Nanobody substitutions against a DUF559 domain-containing protein

The target, a DUF559 domain-containing protein from Pseudomonadota: MTKEPTDFARQLRQRETHAEKLLWKRLRGGRLDGLKFRRQHPVGRYFADFACESARLIVELDGGVHDQDDTHLNDHVRQQEIEALGWFVLRFRNEQVTVALDTVLDAIRVQAQMAVTVSSHPPVG

The starting nanobody: QVQLQESGGGLVQAGGSLRLSCTASGRTDSINIMGWFRQAPGKDREFVAAIRWSGGRTDNAGSVKGRFTISRDNAKNTVYLQMNSLKPEDTAVYYCAALVLNPGPSGQTKIYWGQGTQVTVSS

Predicted starting complex, target first:
């Protein structure tokens, strides 16, 4: 059983998974307006933290300032590629989830409801 | 840096109507969605209605469909909630919200909240 580098990565992941666990507890089982979310959903070459296919909505949680200088460039490229595949991305910091979970859920609900209706009726003009 | 100011709350009898207003100021050109939430005593805050800033598409919670209409004054950064056929269970503090969906390199979703306006529906 190897513990050195995988244990460090596991400990970092455990801090980030606290926010993920809090959010998942509220999203699972269609608890947010019946929207079906999946965790670690494959999208292109990436895995989305949470994805709702009916709303074409991805929710990503970031570790805040701990996501070093390279986060800006990688997040931009990742988001553009995911959006090119037809998804809309909402990004939250982990502390938004831990401190203001209901606000995070409100934002997810609003975007998902509006996105679902758009996909069923293409615009005229 | 978005500030929201609600107005129009008050006391109304069941079956009546009321119109709420919310005016946004500050960095309003970054707002993607505006909407209304409400919170009754002892209950969680719940979604009421929202309008997308671009294109004007709207959505309403099922409990208020057919009774409440959200609209926008495109010149004034103001949204309205027209509440018709009011019921005692509509009694709540109504909060205006603005969503900024910033996809830039530091892109984070932010919600700005107003201070709330009380709506009381008596039987």
């Amino acid at each position: 059983m190897t513990k050195e580098p995988t244990d460090f990565a596991r400990q970092l992941r455990q801090r980030e998974t606290h926010a993920e666990k809090l959010l998942w507890k509220r999203l699972r089982g269609g608890r947010l307006d019946g929207l079906k979310f999946r965790r670690q959903h494959p999208v292109g070459r990436y895995f989305a933290d949470f994805a709702c296919e009916s709303a074409r909505l991805i929710v990503e949680l970031d570790g805040g300032v701990h996501d070093q200088d390279d986060t800006h460039l990688n997040d931009h490229v990742r988001q553009q590629e995911i959006e090119a595949l037809g998804w809309f991305v909402l990004r939250f910091r982990n502390e938004q989830v831990t401190v203001a979970l209901d606000t995070v859920l409100d934002a997810i609900r609003v975007q998902a409801q509006m996105a679902v209706t758009v996909s069923s009726h293409p615009p005229v003009g | 840096q978005v500030q929201l100011q609600e107005s129009g709350g008050g006391l109304v009898q069941a079956g009546g109507s009321l119109r709420l207003s919310c005016t946004a100021s500050g960095r309003t050109d970054s707002i993607n969605i505006m909407g209304w939430f409400r919170q009754a005593p002892g209950k969680d805050r719940e979604f009421v209605a929202a309008i997308r800033w671009s294109g004007g598409r709207t959505d309403n919670a099922g409990s208020v469909k057919g009774r409440f209409t959200i609209s926008r004054d495109n010149a004034k950064n103001t949204v309205y909630l027209q509440m018709n056929s009011l019921k005692p269970e509509d009694t709540a503090v109504y909060y205006c919200a603005a969503l900024v969906l910033n996809p830039g390199p530091s892109g984070q979703t932010k919600i700005y909240w107003g201070q709330g306006t009380q709506v009381t529906v008596s039987s």

The site centred on a target helix bearing Thr103, Asp106, Ala107, Val110 and Met114, and a strand running from Phe88 to Arg93. The binder's framework and all three CDR loops met the helix, while CDR3 also lay along the strand. Numbering is sequential along each chain and follows no antibody scheme.

Every structure and effect described here was computed, and none was measured. Each design was compared with the parent sequence, meaning the best one up to that point.

Design 1. The binder was altered by G107L, and its predicted grip on the target loosened. In CDR3, Gly107 had made a backbone hydrogen bond to target Arg91, whereas the leucine variant could not be placed reliably. A bulky side chain may have been hard to accommodate in the loop as it then stood.

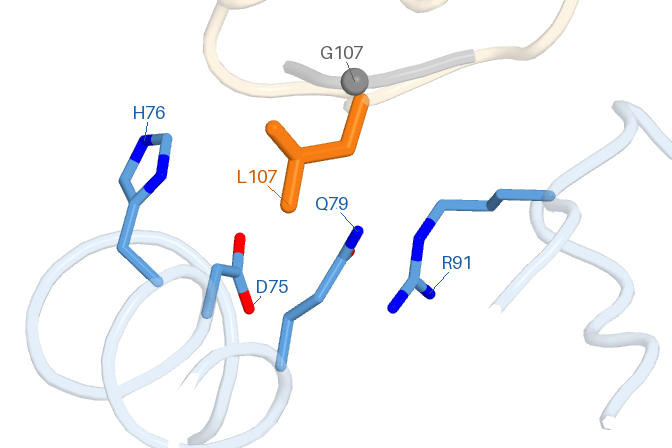
G107L near target Asp75, His76, Gln79 and Arg91, with the old side chain in gray, the new in orange and target residues in blue. These views use one predicted model apiece and draw its polar contacts as dashes; the text counts only contacts that most of the models share.

Design 2. When L101R, S106Q and T109L were introduced into CDR3, the modelled complex was weaker. Leu101 had packed against target Phe88 and Leu90, and Ser106 had grazed target His72. Thr109 had rested on target Leu90 and Phe92, its backbone bonding to Arg91 and Gln96. The new pose was uncertain. Placing a charge on a hydrophobic patch was one possible cause, but no substitution was isolated.

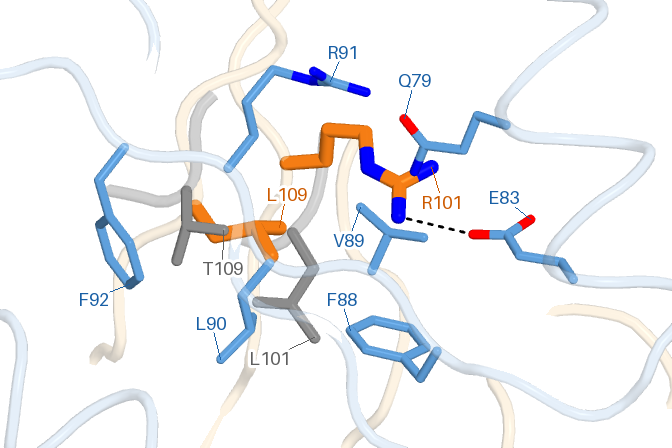
T109L and L101R with target Phe88, Leu90, Arg91 and Phe92.

Design 3. Status of P105M: predicted affinity diminished versus the parent sequence. Pro105 in CDR3 had only brushed target Asp75, so its contacts did not explain why the variant lacked a dependable pose. Proline restricts the backbone, and it may have helped to shape the loop.

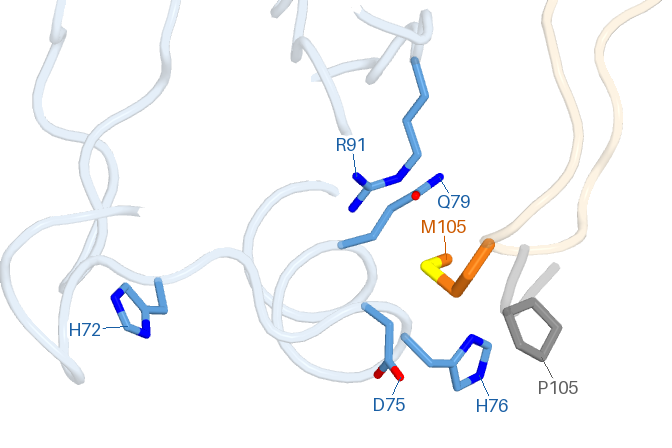
P105M with target His72, Asp75, His76 and Gln79.

Design 4. CDR3 was altered by P105N, G107D and I111D, and the computed grip loosened. Along with the proline and glycine, this removed Ile111, which had packed against target Thr103 and Ala107. No clear binding mode emerged. Aspartate suits such packing poorly and might have been repelled by target Asp106, although the other changes could also have contributed.

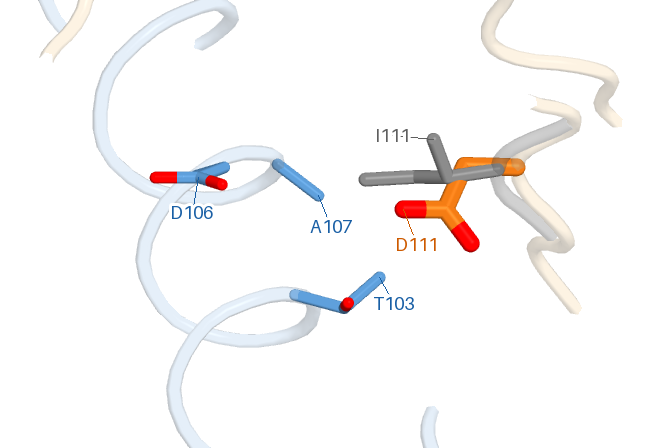
I111D, laid onto the parent's pose, with target Thr103, Asp106 and Ala107.

Design 5. With I33V, V100S and I111V, the predicted complex was weaker. Ile33 in CDR1 had lain against target Val110 and Met114, while Val100 in CDR3 had no consistent partner on the target. Shortening both isoleucines may have left gaps along the helix, but the pose was too doubtful to confirm this.

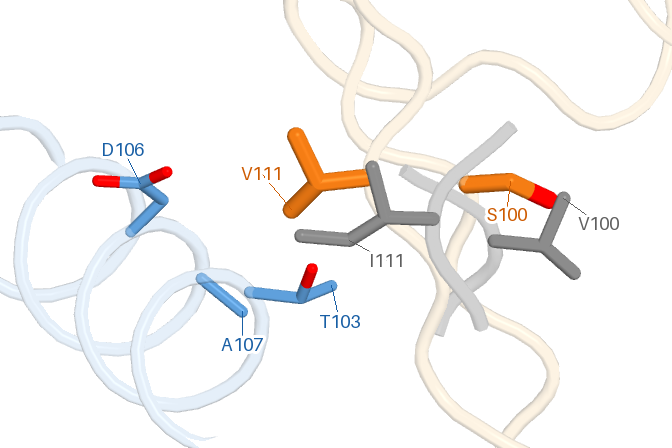
I111V and V100S with target Thr103, Asp106 and Ala107.

Design 6. Status of R57K, S106D and T109D: expected affinity diminished. Arg57 in CDR2 had hydrogen-bonded to the backbone of target Gln113 and Met114, and had packed against that methionine. Lysine offers fewer hydrogen-bonding arrangements, and aspartate at binder position 109 would have faced hydrophobic strand residues. Either might have mattered in a variant that found no settled position.

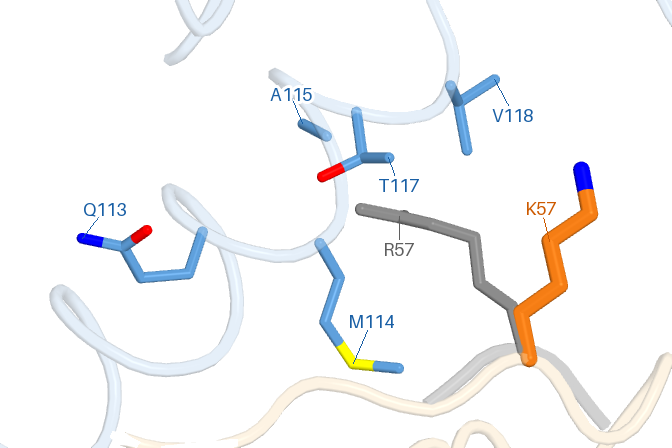
R57K, laid onto the parent's pose, with target Gln113, Met114 and Thr117.

Design 7. The binder was altered by L101V, and its predicted grip stayed about as it was. Valine still reached target Phe88 and Leu90, suggesting that a smaller hydrophobic residue sufficed. Binder Asn102 gained packing and a hydrogen bond with target Arg91, while binder Phe47 lost contact with target Arg109. The starting sequence remained the parent.

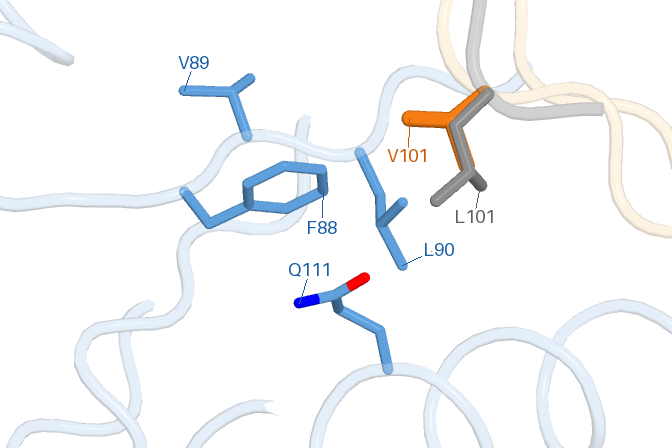
L101V with target Phe88, Val89 and Leu90.

Design 8. When R52L, R57N and T109I were introduced, the modelled complex was weaker, and its geometry was unresolved. Arg52 in CDR2 had packed against target Met114. The shorter Asn57 may have failed to reach the target backbone, while Ile109 lacked threonine's hydroxyl and added bulk beside the strand. These effects could not be separated.

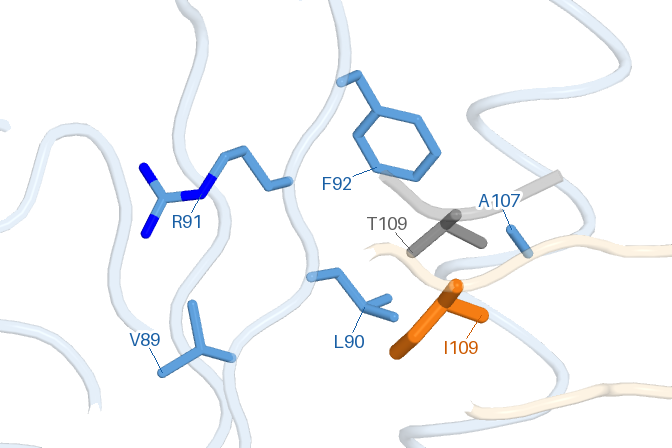
T109I with target Leu90, Arg91, Phe92 and Ala107.

Design 9. Status of S106H: predicted affinity improved over the parent sequence. Serine had scarcely reached target His72, whereas histidine packed against it. The larger ring probably supplied contact surface while remaining polar enough for the edge of the site. This design became the parent sequence.

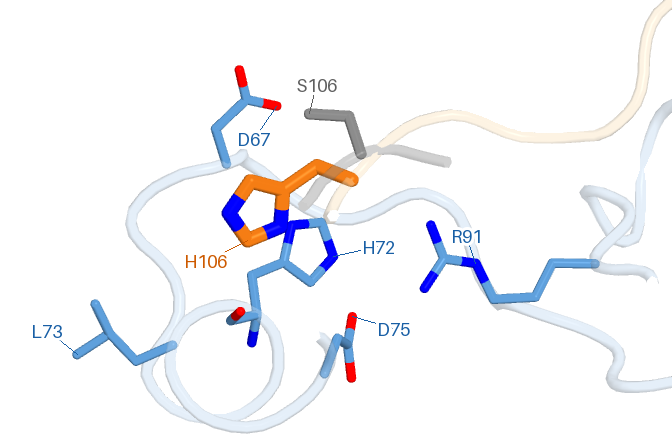
S106H with target Asp67, His72, Leu73 and Asp75.

Design 10. The binder was altered by R52G, N102Y and H106R, and its computed grip loosened greatly. In the parent, Arg52 had lightly touched target Gln111 and Met114, and Asn102 had skimmed target Gln79, Val89 and Arg91. His106 had the firmest contact of these, with target His72. Losing it may have contributed, but the variant gave no trustworthy pose to examine.

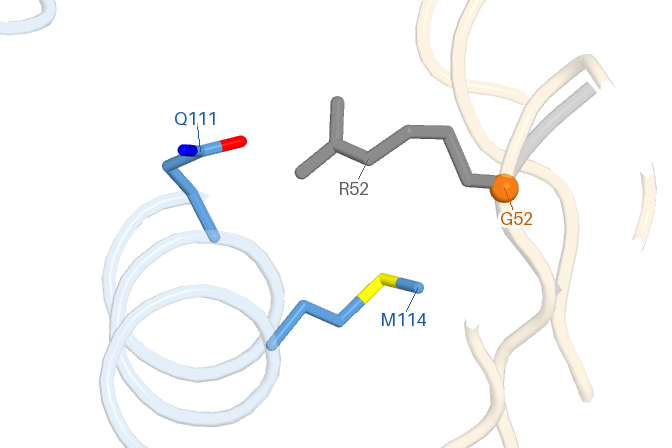
R52G, laid onto the parent's pose, with target Gln111 and Met114.

Design 11. When D59N, G107L and K110D were introduced, the predicted complex was tighter. In CDR2, Asp59 had only grazed target Gln113 and Met114, whereas asparagine packed against Gln113 and donated a hydrogen bond to its backbone, as an amide can. Leu107 replaced a faint contact with target Arg91 by packing against His76 and Gln79. Asp110 hydrogen-bonded to target Gln96, where lysine had made no lasting contact.

The pose also shifted. Binder Arg45, Pro105 and Gln108 gained contacts, while binder Phe37, Phe47 and Leu101 lost some. No single substitution could be credited, but the contrast with design 1 suggested that the effect of Leu107 depended on its surroundings. All three were carried into the new parent sequence.

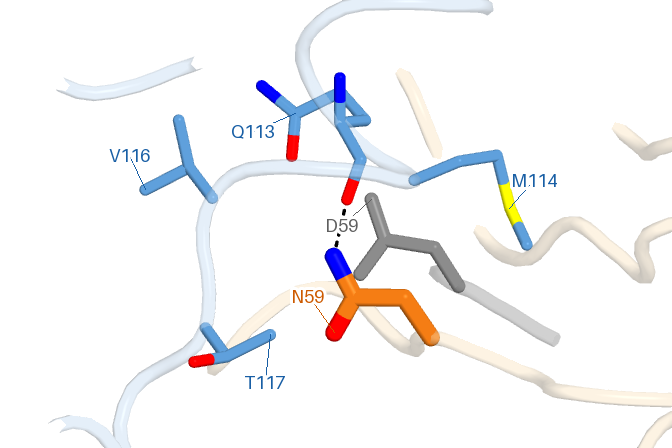
D59N with target Gln113, Met114, Val116 and Thr117.

Design 12. Status of R52P, G104R and I111E: expected affinity sharply diminished. Arg52 had by then hydrogen-bonded to target Gln111, Gly104 in CDR3 had brushed target His76, and Ile111 had packed against target Thr103, Asp106, Ala107 and Val110. The variant could not be positioned with confidence. Proline may have distorted CDR2, arginine may have crowded CDR3, or glutamate may have been repelled by target Asp106.

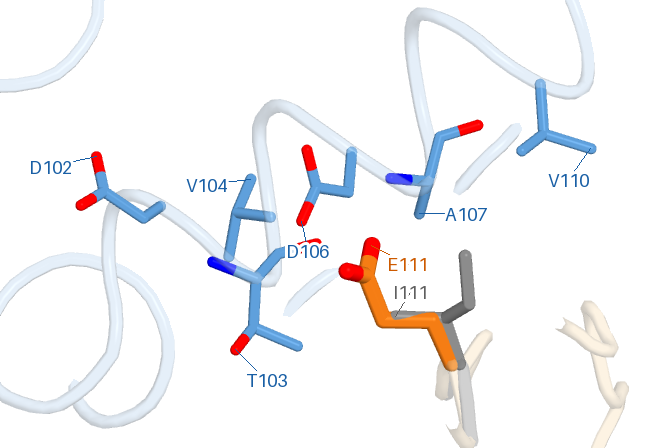
I111E, laid onto the parent's pose, with target Thr103, Asp106, Ala107 and Val110.

Design 13. The binder was altered by L99Y, and its predicted grip loosened greatly. Leu99 in CDR3 had sat against target Ala107, Val110 and Gln111, in the middle of the helix face. Tyrosine gave no reliable pose, perhaps because of its rigid ring or its polar hydroxyl.

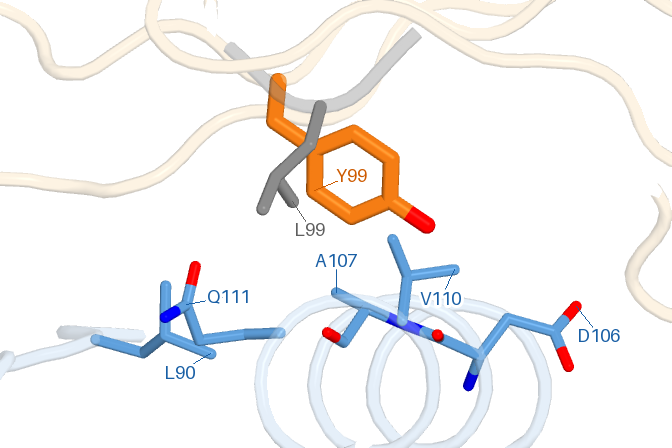
L99Y with target Leu90, Ala107, Val110 and Gln111.

Design 14. With L99F, the modelled complex was far weaker, and its arrangement was again uncertain. Phenylalanine lacks the hydroxyl, so that group alone could not account for both results. An aromatic ring probably fitted poorly into the space that leucine had occupied.

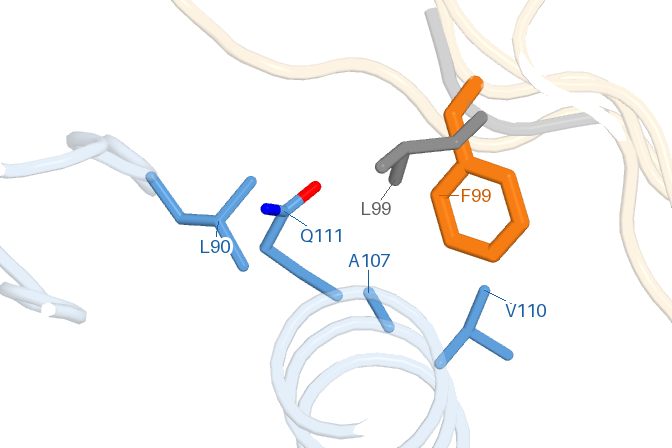
L99F with target Leu90, Ala107, Val110 and Gln111.

Design 15. Status of L99T: computed affinity greatly diminished. Threonine is shorter and more polar than leucine, and it too left the pose undefined. With both larger and smaller residues faring badly, the patch around target Ala107 and Val110 appeared to need leucine's particular size and shape.

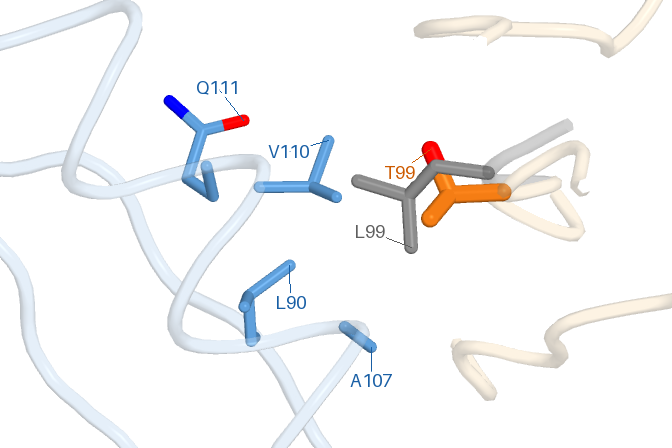
L99T with target Leu90, Ala107, Val110 and Gln111.

Design 16. The binder was altered by R52L, and its predicted grip was essentially unchanged. Leucine gave up the hydrogen bond to target Gln111 and packed against target Met114, while binder Asn32 took up a hydrogen bond to Gln111. These changes may have balanced, which also made R52L a less likely culprit in design 8. The parent sequence kept Arg52.

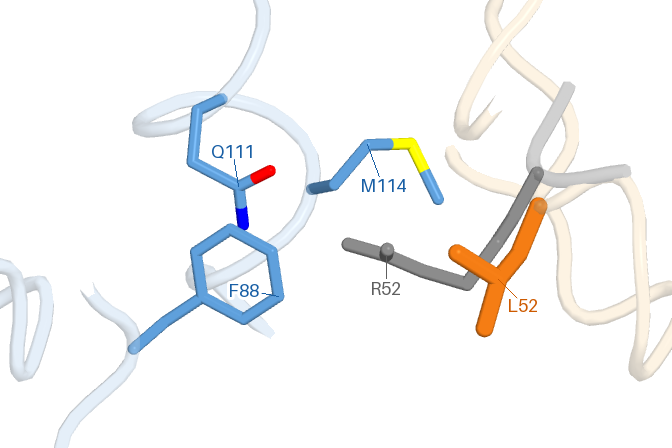
R52L with target Phe88, Gln111 and Met114.

Design 17. When I111R was introduced, the predicted complex was much weaker, with no credible pose. Arginine might in principle have paired with target Asp106. However, isoleucine had also covered target Thr103, Ala107 and Val110, and a long, charged side chain probably suited that largely nonpolar surface poorly.

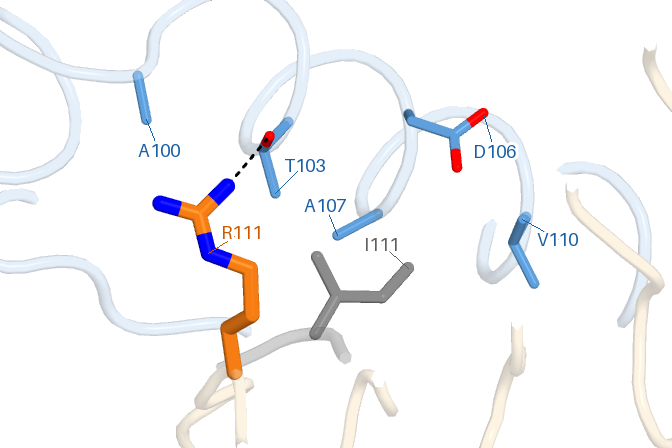
I111R with target Thr103, Asp106, Ala107 and Val110.

Design 18. Status of I111L: predicted affinity greatly improved over the parent sequence. Leucine kept the packing against target Thr103, Asp106 and Ala107 but released Val110. Binder Phe47 regained target Val110, Phe37 regained target Asp106, and Asn59 added a hydrogen bond to target Gln113, while Arg45 lost a backbone hydrogen bond to target Arg109. Leucine matches isoleucine in size but branches farther from the backbone, which may have let the framework settle against the helix. The substitution was kept.

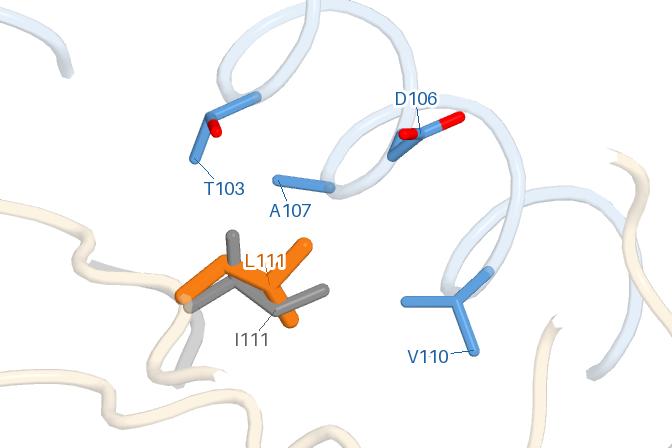
I111L with target Thr103, Asp106, Ala107 and Val110.

Design 18 was the best overall, carrying D59N, S106H, G107L, K110D and I111L. It was predicted to bind far better than the starting nanobody, and its interface was modelled with confidence.

The final sequence: QVQLQESGGGLVQAGGSLRLSCTASGRTDSINIMGWFRQAPGKDREFVAAIRWSGGRTNNAGSVKGRFTISRDNAKNTVYLQMNSLKPEDTAVYYCAALVLNPGPHLQTDLYWGQGTQVTVSS

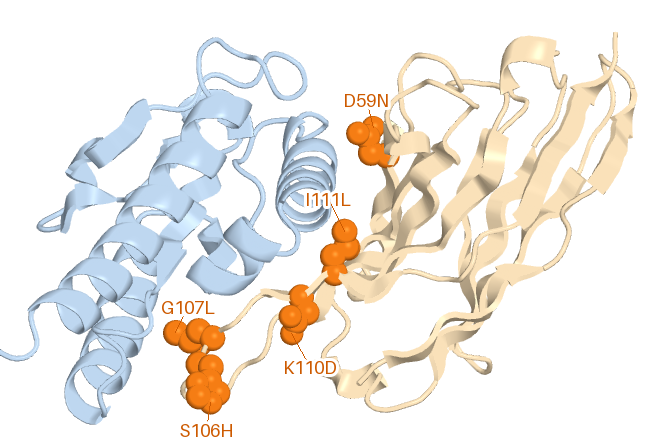
The whole final complex, with the target in pale blue, the binder in pale orange and side chains that differ from the start as orange spheres.

The predictions favored closely fitted hydrophobic side chains along the target helix, above all leucine at binder positions 99 and 111, around target Ala107. Binder Ile33, Phe37 and Phe47 extended this packing over target Val110 and Met114. Polar groups bordered it, with binder Arg45 forming a salt bridge to target Asp106, and binder Arg57 and Asn59 bonding to the backbone near the helix end.

At the strand, the favored design kept binder Thr109 paired with target Arg91, although that threonine was never replaced alone. Binder position 101 accepted leucine or valine, and position 52 accepted arginine or leucine. Histidine was preferred over serine at binder position 106, while Leu107 and Asp110 were favored only as a set with Asn59.

The predictions argued against aromatic residues or threonine at binder position 99, arginine at 111, methionine in place of Pro105, and G107L alone in the starting sequence. Acidic residues at binder position 111 also looked unpromising, though they were tried only alongside other substitutions.